Side-chain preferences of an antibody Fv modeled against a Bacillaceae group-specific protein

The target, a group-specific protein from Bacillaceae, has the sequence: MNFYIASGLDNKEIVRRVRDRLIAAGHVHTYDWTKNSRAMAVADLRAIGITERDAVKASDVILVLLPGGKGTHIELGIGIGLEKKIHLYSDKEIAVNTATTFYYLDQIDYYYGELESFITYIIDLYA

The starting Fv is: VH: QVQLVQSGAEVKKPGASVKVSCKAFGYTFILFEIHWVRQAPGQGLEWVGWIHPLVGVTNYAQKFQGRVTMTRDTSISTAYMELSRLRSDDTAVYYCARRRQSPGALDIWGQGTMVTVSS VL: DIQMTQSPSSVSASVGDRVTIACRASESVFKFLNWYQQRPGKAPQLLIYAASRLESGVPSRFSGSGSGTDFTLTINSLQPEDFATYYCQQDFKFPTTFGGGTKLEIK

At the starting site, VH CDR-H2 meets target V96 and Y104 to D106, while CDR-H3 reaches strand residues Y110 and Y111 and the helix bearing Y121. VL covers target D124 to Y126, together with M1, K85 and H87, and also touches D106. Binder residues are marked VH or VL throughout, and unmarked residues belong to the target. Numbering is sequential along each chain.

All structures and binding effects are computed estimates, untested by experiment. Each step modifies the best design so far, termed the reference, and is compared with it.

1. In complex with the target, the variant with F to K at VL position 30 is predicted to lose affinity. The CDR-L1 phenylalanine rests against M1 and Y126, whereas the lysine variant cannot be placed reliably. A flexible, charged chain probably suits this nonpolar patch poorly. The reference is unchanged.

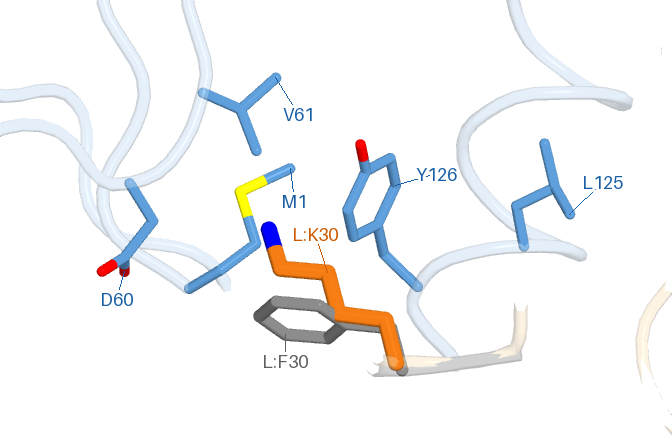
F to K at VL 30, overlaid on the earlier pose, with the old side chain gray, the new one orange and target residues including M1 and Y126 blue. Here and below, any dashes link polar atoms that lie close in one sampled model; the text goes by what most predictions agree on, which may be fewer bonds.

2. K to M at VL position 31 is computed to be unfavorable for binding. The CDR-L1 lysine lies against L125, and their backbones share a hydrogen bond. With methionine the binding mode is uncertain. Since either residue could form that bond, the loss of charge may be responsible. Lysine stays.

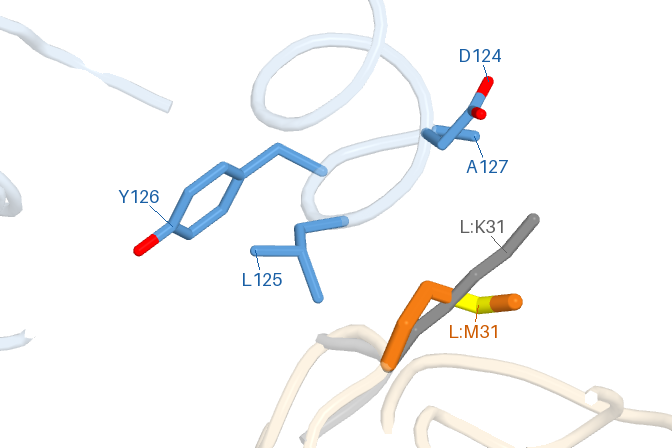
K to M at VL 31, beside target D124 to A127.

3. With F to R at VL position 94, predicted affinity rises greatly relative to the reference. The CDR-L3 phenylalanine sits against D106, while arginine only grazes D106 and Q107. These contacts hardly explain so large a gain, although a cation plausibly suits the acidic neighbor better. This variant becomes the reference.

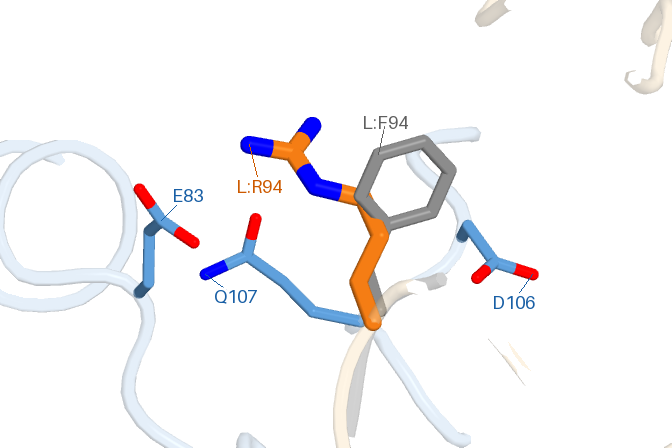
F to R at VL 94, with target E83, D106 and Q107.

4. R to Q at VH position 99 is a strongly affinity-reducing substitution in the modeled complex. The CDR-H3 arginine makes only marginal contact with D109, yet without it no dependable arrangement emerges. Charge attraction, which needs no tight packing, may account for its value. Arginine is retained.

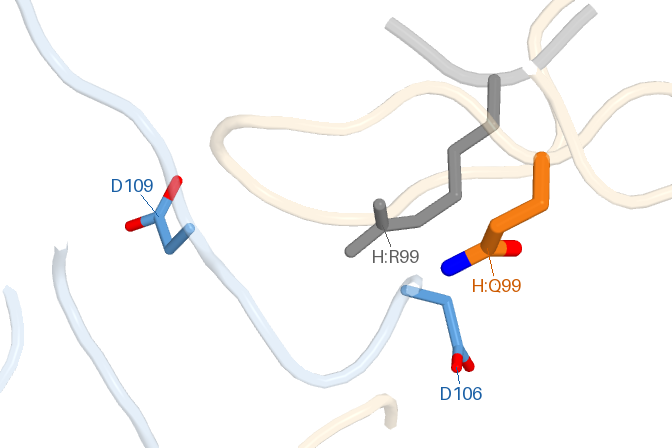
R to Q at VH 99, near target D106 and D109.

5. S to P at VH position 102 is predicted to favor binding. Proline keeps this CDR-H3 position against Y111 and Y121 but gives up serine's hydrogen bond to the Y110 backbone. Elsewhere, VH W50 gains a hydrogen bond to D106, VH V55 meets V96 and VL A50 meets L125, while VH H52 and VH L54 leave Y104. Proline may stiffen the loop while offering the tyrosines a nonpolar ring. It is carried forward.

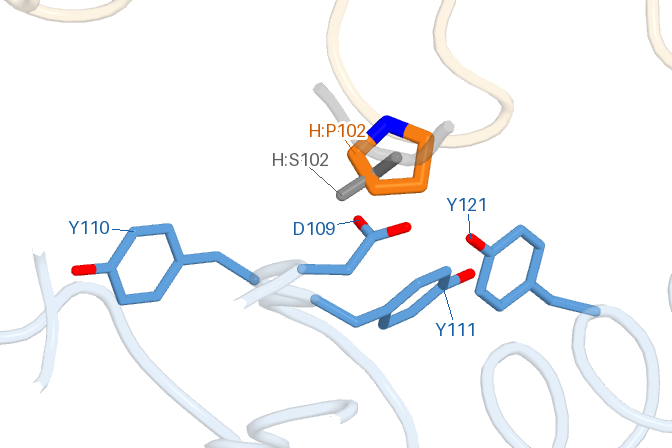
S to P at VH 102, among target Y110, Y111 and Y121.

6. With V to W at VH position 55, computed affinity falls far below the reference. The CDR-H2 valine fits against V96 and Y104, whereas tryptophan contacts T101 instead. VH H52 and VH L54 return to Y104, and VL contacts also shift, suggesting that the bulky indole unsettles the wider fit. Valine remains.

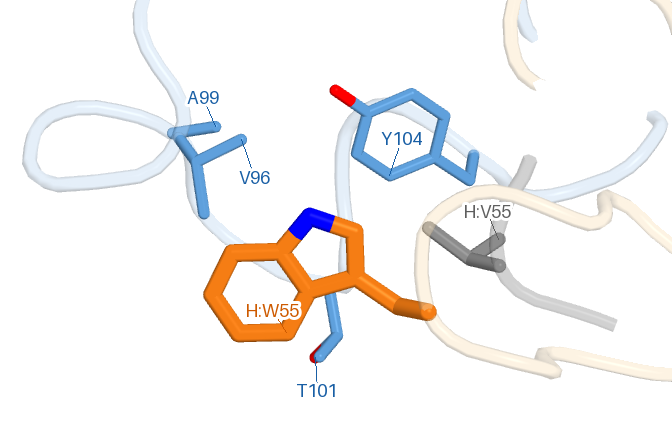
V to W at VH 55, with target V96, T101 and Y104.

7. The variant combining F to Y at VL position 30 and R to M at VL position 94 is predicted to reduce affinity sharply. In the reference, the first position touches M1 and Y126 and the second now lies against D106. The variant has no well-defined placement. Removing the charge beside D106 is a plausible cause, but the two effects cannot be separated. Neither substitution is kept.

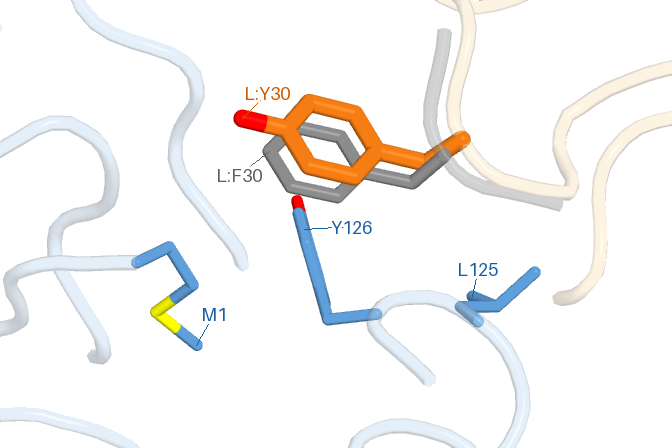
F to Y at VL 30, facing target M1, L125 and Y126.

8. F to W at VL position 92 is modeled as highly unfavorable for binding. Tryptophan preserves this CDR-L3 residue's backbone hydrogen bond to K85 and its packing with K85 and Y126, and also reaches V61. However, VH V55 leaves V96 and Y104, VH N59 loses its hydrogen bond to D106, and VH R99 approaches the like-charged K85. The larger ring seems to fit at the expense of VH, and the reference stands.

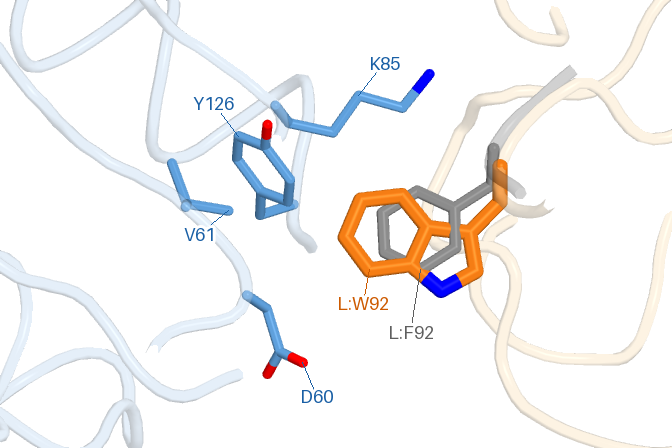
F to W at VL 92, with the old binder overlaid on the new pose, near target V61, K85 and Y126.

9. With K to R at VL position 31, expected affinity roughly matches the reference. Arginine keeps the contacts with L125 and A127, adding a salt bridge to D124 and a hydrogen bond to its backbone. The cost of desolvating these groups may offset the new bonds. The reference keeps lysine.

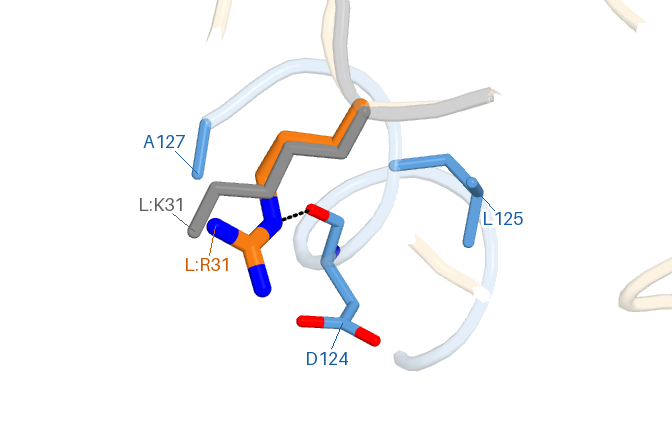
K to R at VL 31, alongside target D124, L125 and A127.

10. A to I at VL position 50 greatly reduces the computed affinity of the complex. Both residues contact L125 from CDR-L2, but with isoleucine VL F92 loses Y126, VH V55 loses V96 and Y104, and VH R99 nears K85. The branched side chain may act as a wedge where a methyl group suffices. Alanine stays.

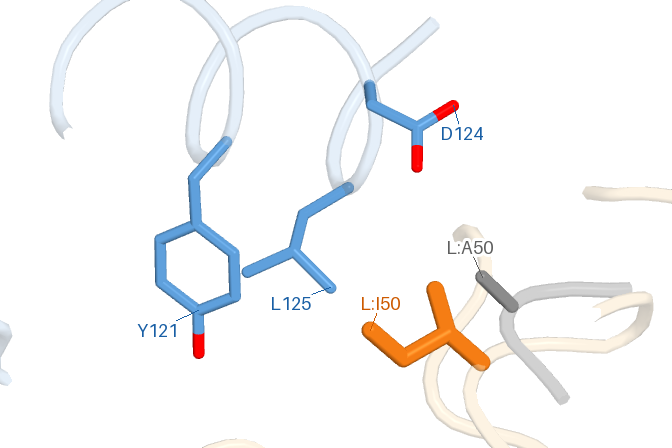
A to I at VL 50, with target Y121, D124 and L125.

11. T to S at VH position 58, together with F to Y at VL position 30, is predicted to be favorable for binding. Neither residue at VH 58, in CDR-H2, steadily contacts the target, and tyrosine preserves the packing with M1 and Y126. VH H52 regains Y104, while packing lapses between VH W50 and D106 and between VL K31 and A127. Neither substitution can be credited alone, though tolerance of tyrosine here casts suspicion on the methionine in step 7. Both enter the reference.

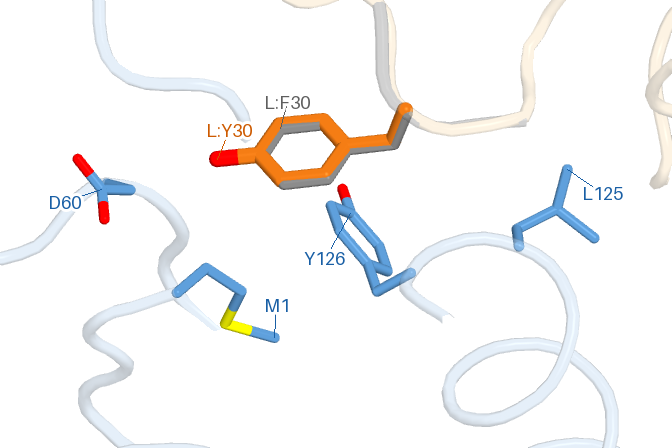
F to Y at VL 30, near target M1, D60 and Y126.

12. With F to Y at VL position 32 and F to K at VL position 92, modeled affinity drops steeply relative to the reference. The CDR-L1 ring contacts H87, L125 and Y126, and the CDR-L3 ring contacts K85 and Y126. The variant's position on the target is unresolved. Lysine may repel K85, or the added hydroxyl may be difficult to bury. Both phenylalanines remain.

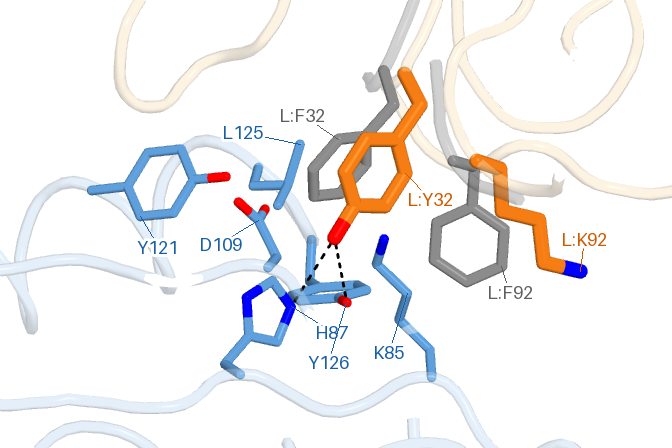
F to Y at VL 32 and F to K at VL 92, among target K85, H87, L125 and Y126.

13. The variant pairing W to H at VH position 50 with Y to K at VL position 30 is expected to have much lower affinity. The CDR-H2 tryptophan touches Y104 and hydrogen-bonds to D106, while the tyrosine covers M1 and Y126. No trustworthy complex is obtained after their replacement. Lysine alone fares poorly in step 1, so histidine's share is unknown. The pair is dropped.

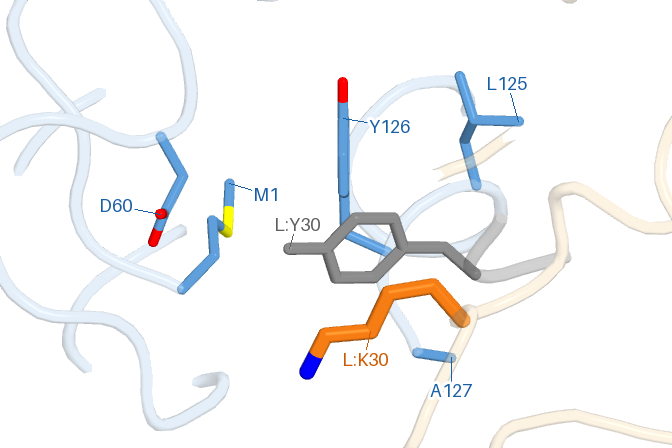
Y to K at VL 30, beside target M1, Y126 and A127.

14. R to G at VL position 94 is unfavorable for predicted binding. Packing against D106 dwindles to a glancing contact, and VH R99 loses the salt bridge it makes to D109 in the reference. New contacts from VH L31 to E93 and VH W50 to D106 apparently fail to compensate. The result fits a preference for positive charge here, and arginine is kept.

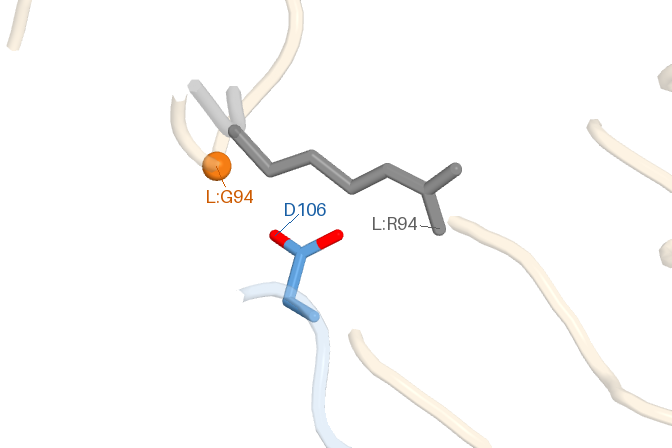
R to G at VL 94, next to target D106.

15. With L to S at VH position 31, computed affinity increases over the reference. The CDR-H1 leucine only brushes E93, and serine is similarly peripheral to E93 and Y112. VL K31 regains A127, but VH N59 loses its hydrogen bond to D106 and VL D91 nears the like-charged D109. The contacts leave the gain unexplained, though a small polar residue may suit this edge. Serine is carried forward.

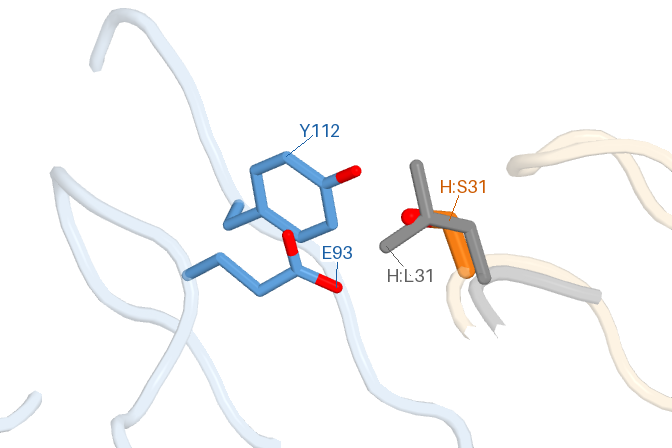
L to S at VH 31, with target E93 and Y112.

16. F to E at VL position 92 is strongly affinity-reducing in the predicted complex. Phenylalanine lies against K85 and Y126, whereas the glutamate variant adopts no clear binding mode. Although glutamate could in principle pair with K85, nonpolar packing appears to matter more. The reference is unchanged.

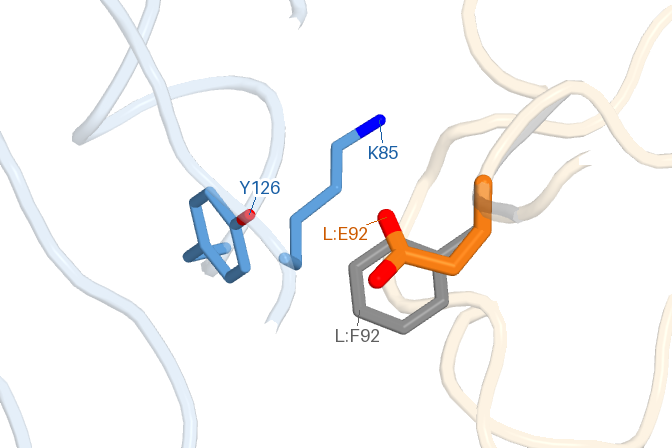
F to E at VL 92, overlaid on the earlier pose, with target K85 and Y126.

The best design overall is that of step 15, whose predicted binding is far better than that of the starting Fv. It carries S31, S58 and P102 in VH, and Y30 and R94 in VL: VH: QVQLVQSGAEVKKPGASVKVSCKAFGYTFISFEIHWVRQAPGQGLEWVGWIHPLVGVSNYAQKFQGRVTMTRDTSISTAYMELSRLRSDDTAVYYCARRRQPPGALDIWGQGTMVTVSS VL: DIQMTQSPSSVSASVGDRVTIACRASESVYKFLNWYQQRPGKAPQLLIYAASRLESGVPSRFSGSGSGTDFTLTINSLQPEDFATYYCQQDFKRPTTFGGGTKLEIK

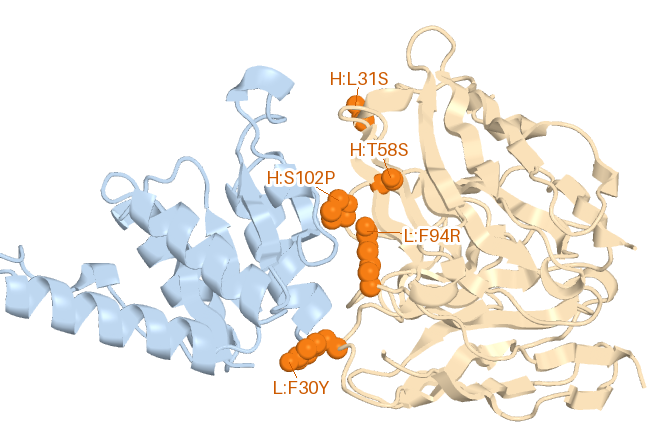
The final complex, with the target pale blue, the binder pale orange and side chains that differ from the start as orange spheres.

The predictions favor an aromatic cluster around target Y126, with phenylalanine or tyrosine at VL 30 and phenylalanine at VL 92 and VL 32, although the last is never varied alone. Beside L125 they favor a small residue at VL 50 and lysine or arginine at VL 31. Arginines at VL 94 and VH 99 suit the acidic D106 and D109. Compact nonpolar residues complete the fit, with VH V55 against V96 and Y104 and VH P102 against Y111 and Y121, while serine is preferred to leucine at the peripheral VH 31. VH W50 at Y104 and D106, VH P103 at Y121 and L125, and VL R53 at D124 also support the modeled interface, but their individual contributions are untested.

The predictions disfavor replacing the rings at VL 30 or VL 92 with charged residues, removing the positive charge at VL 31, VL 94 or VH 99, and adding bulk at VH 55, VL 50 or VL 92, where a larger side chain comes with lost contacts elsewhere.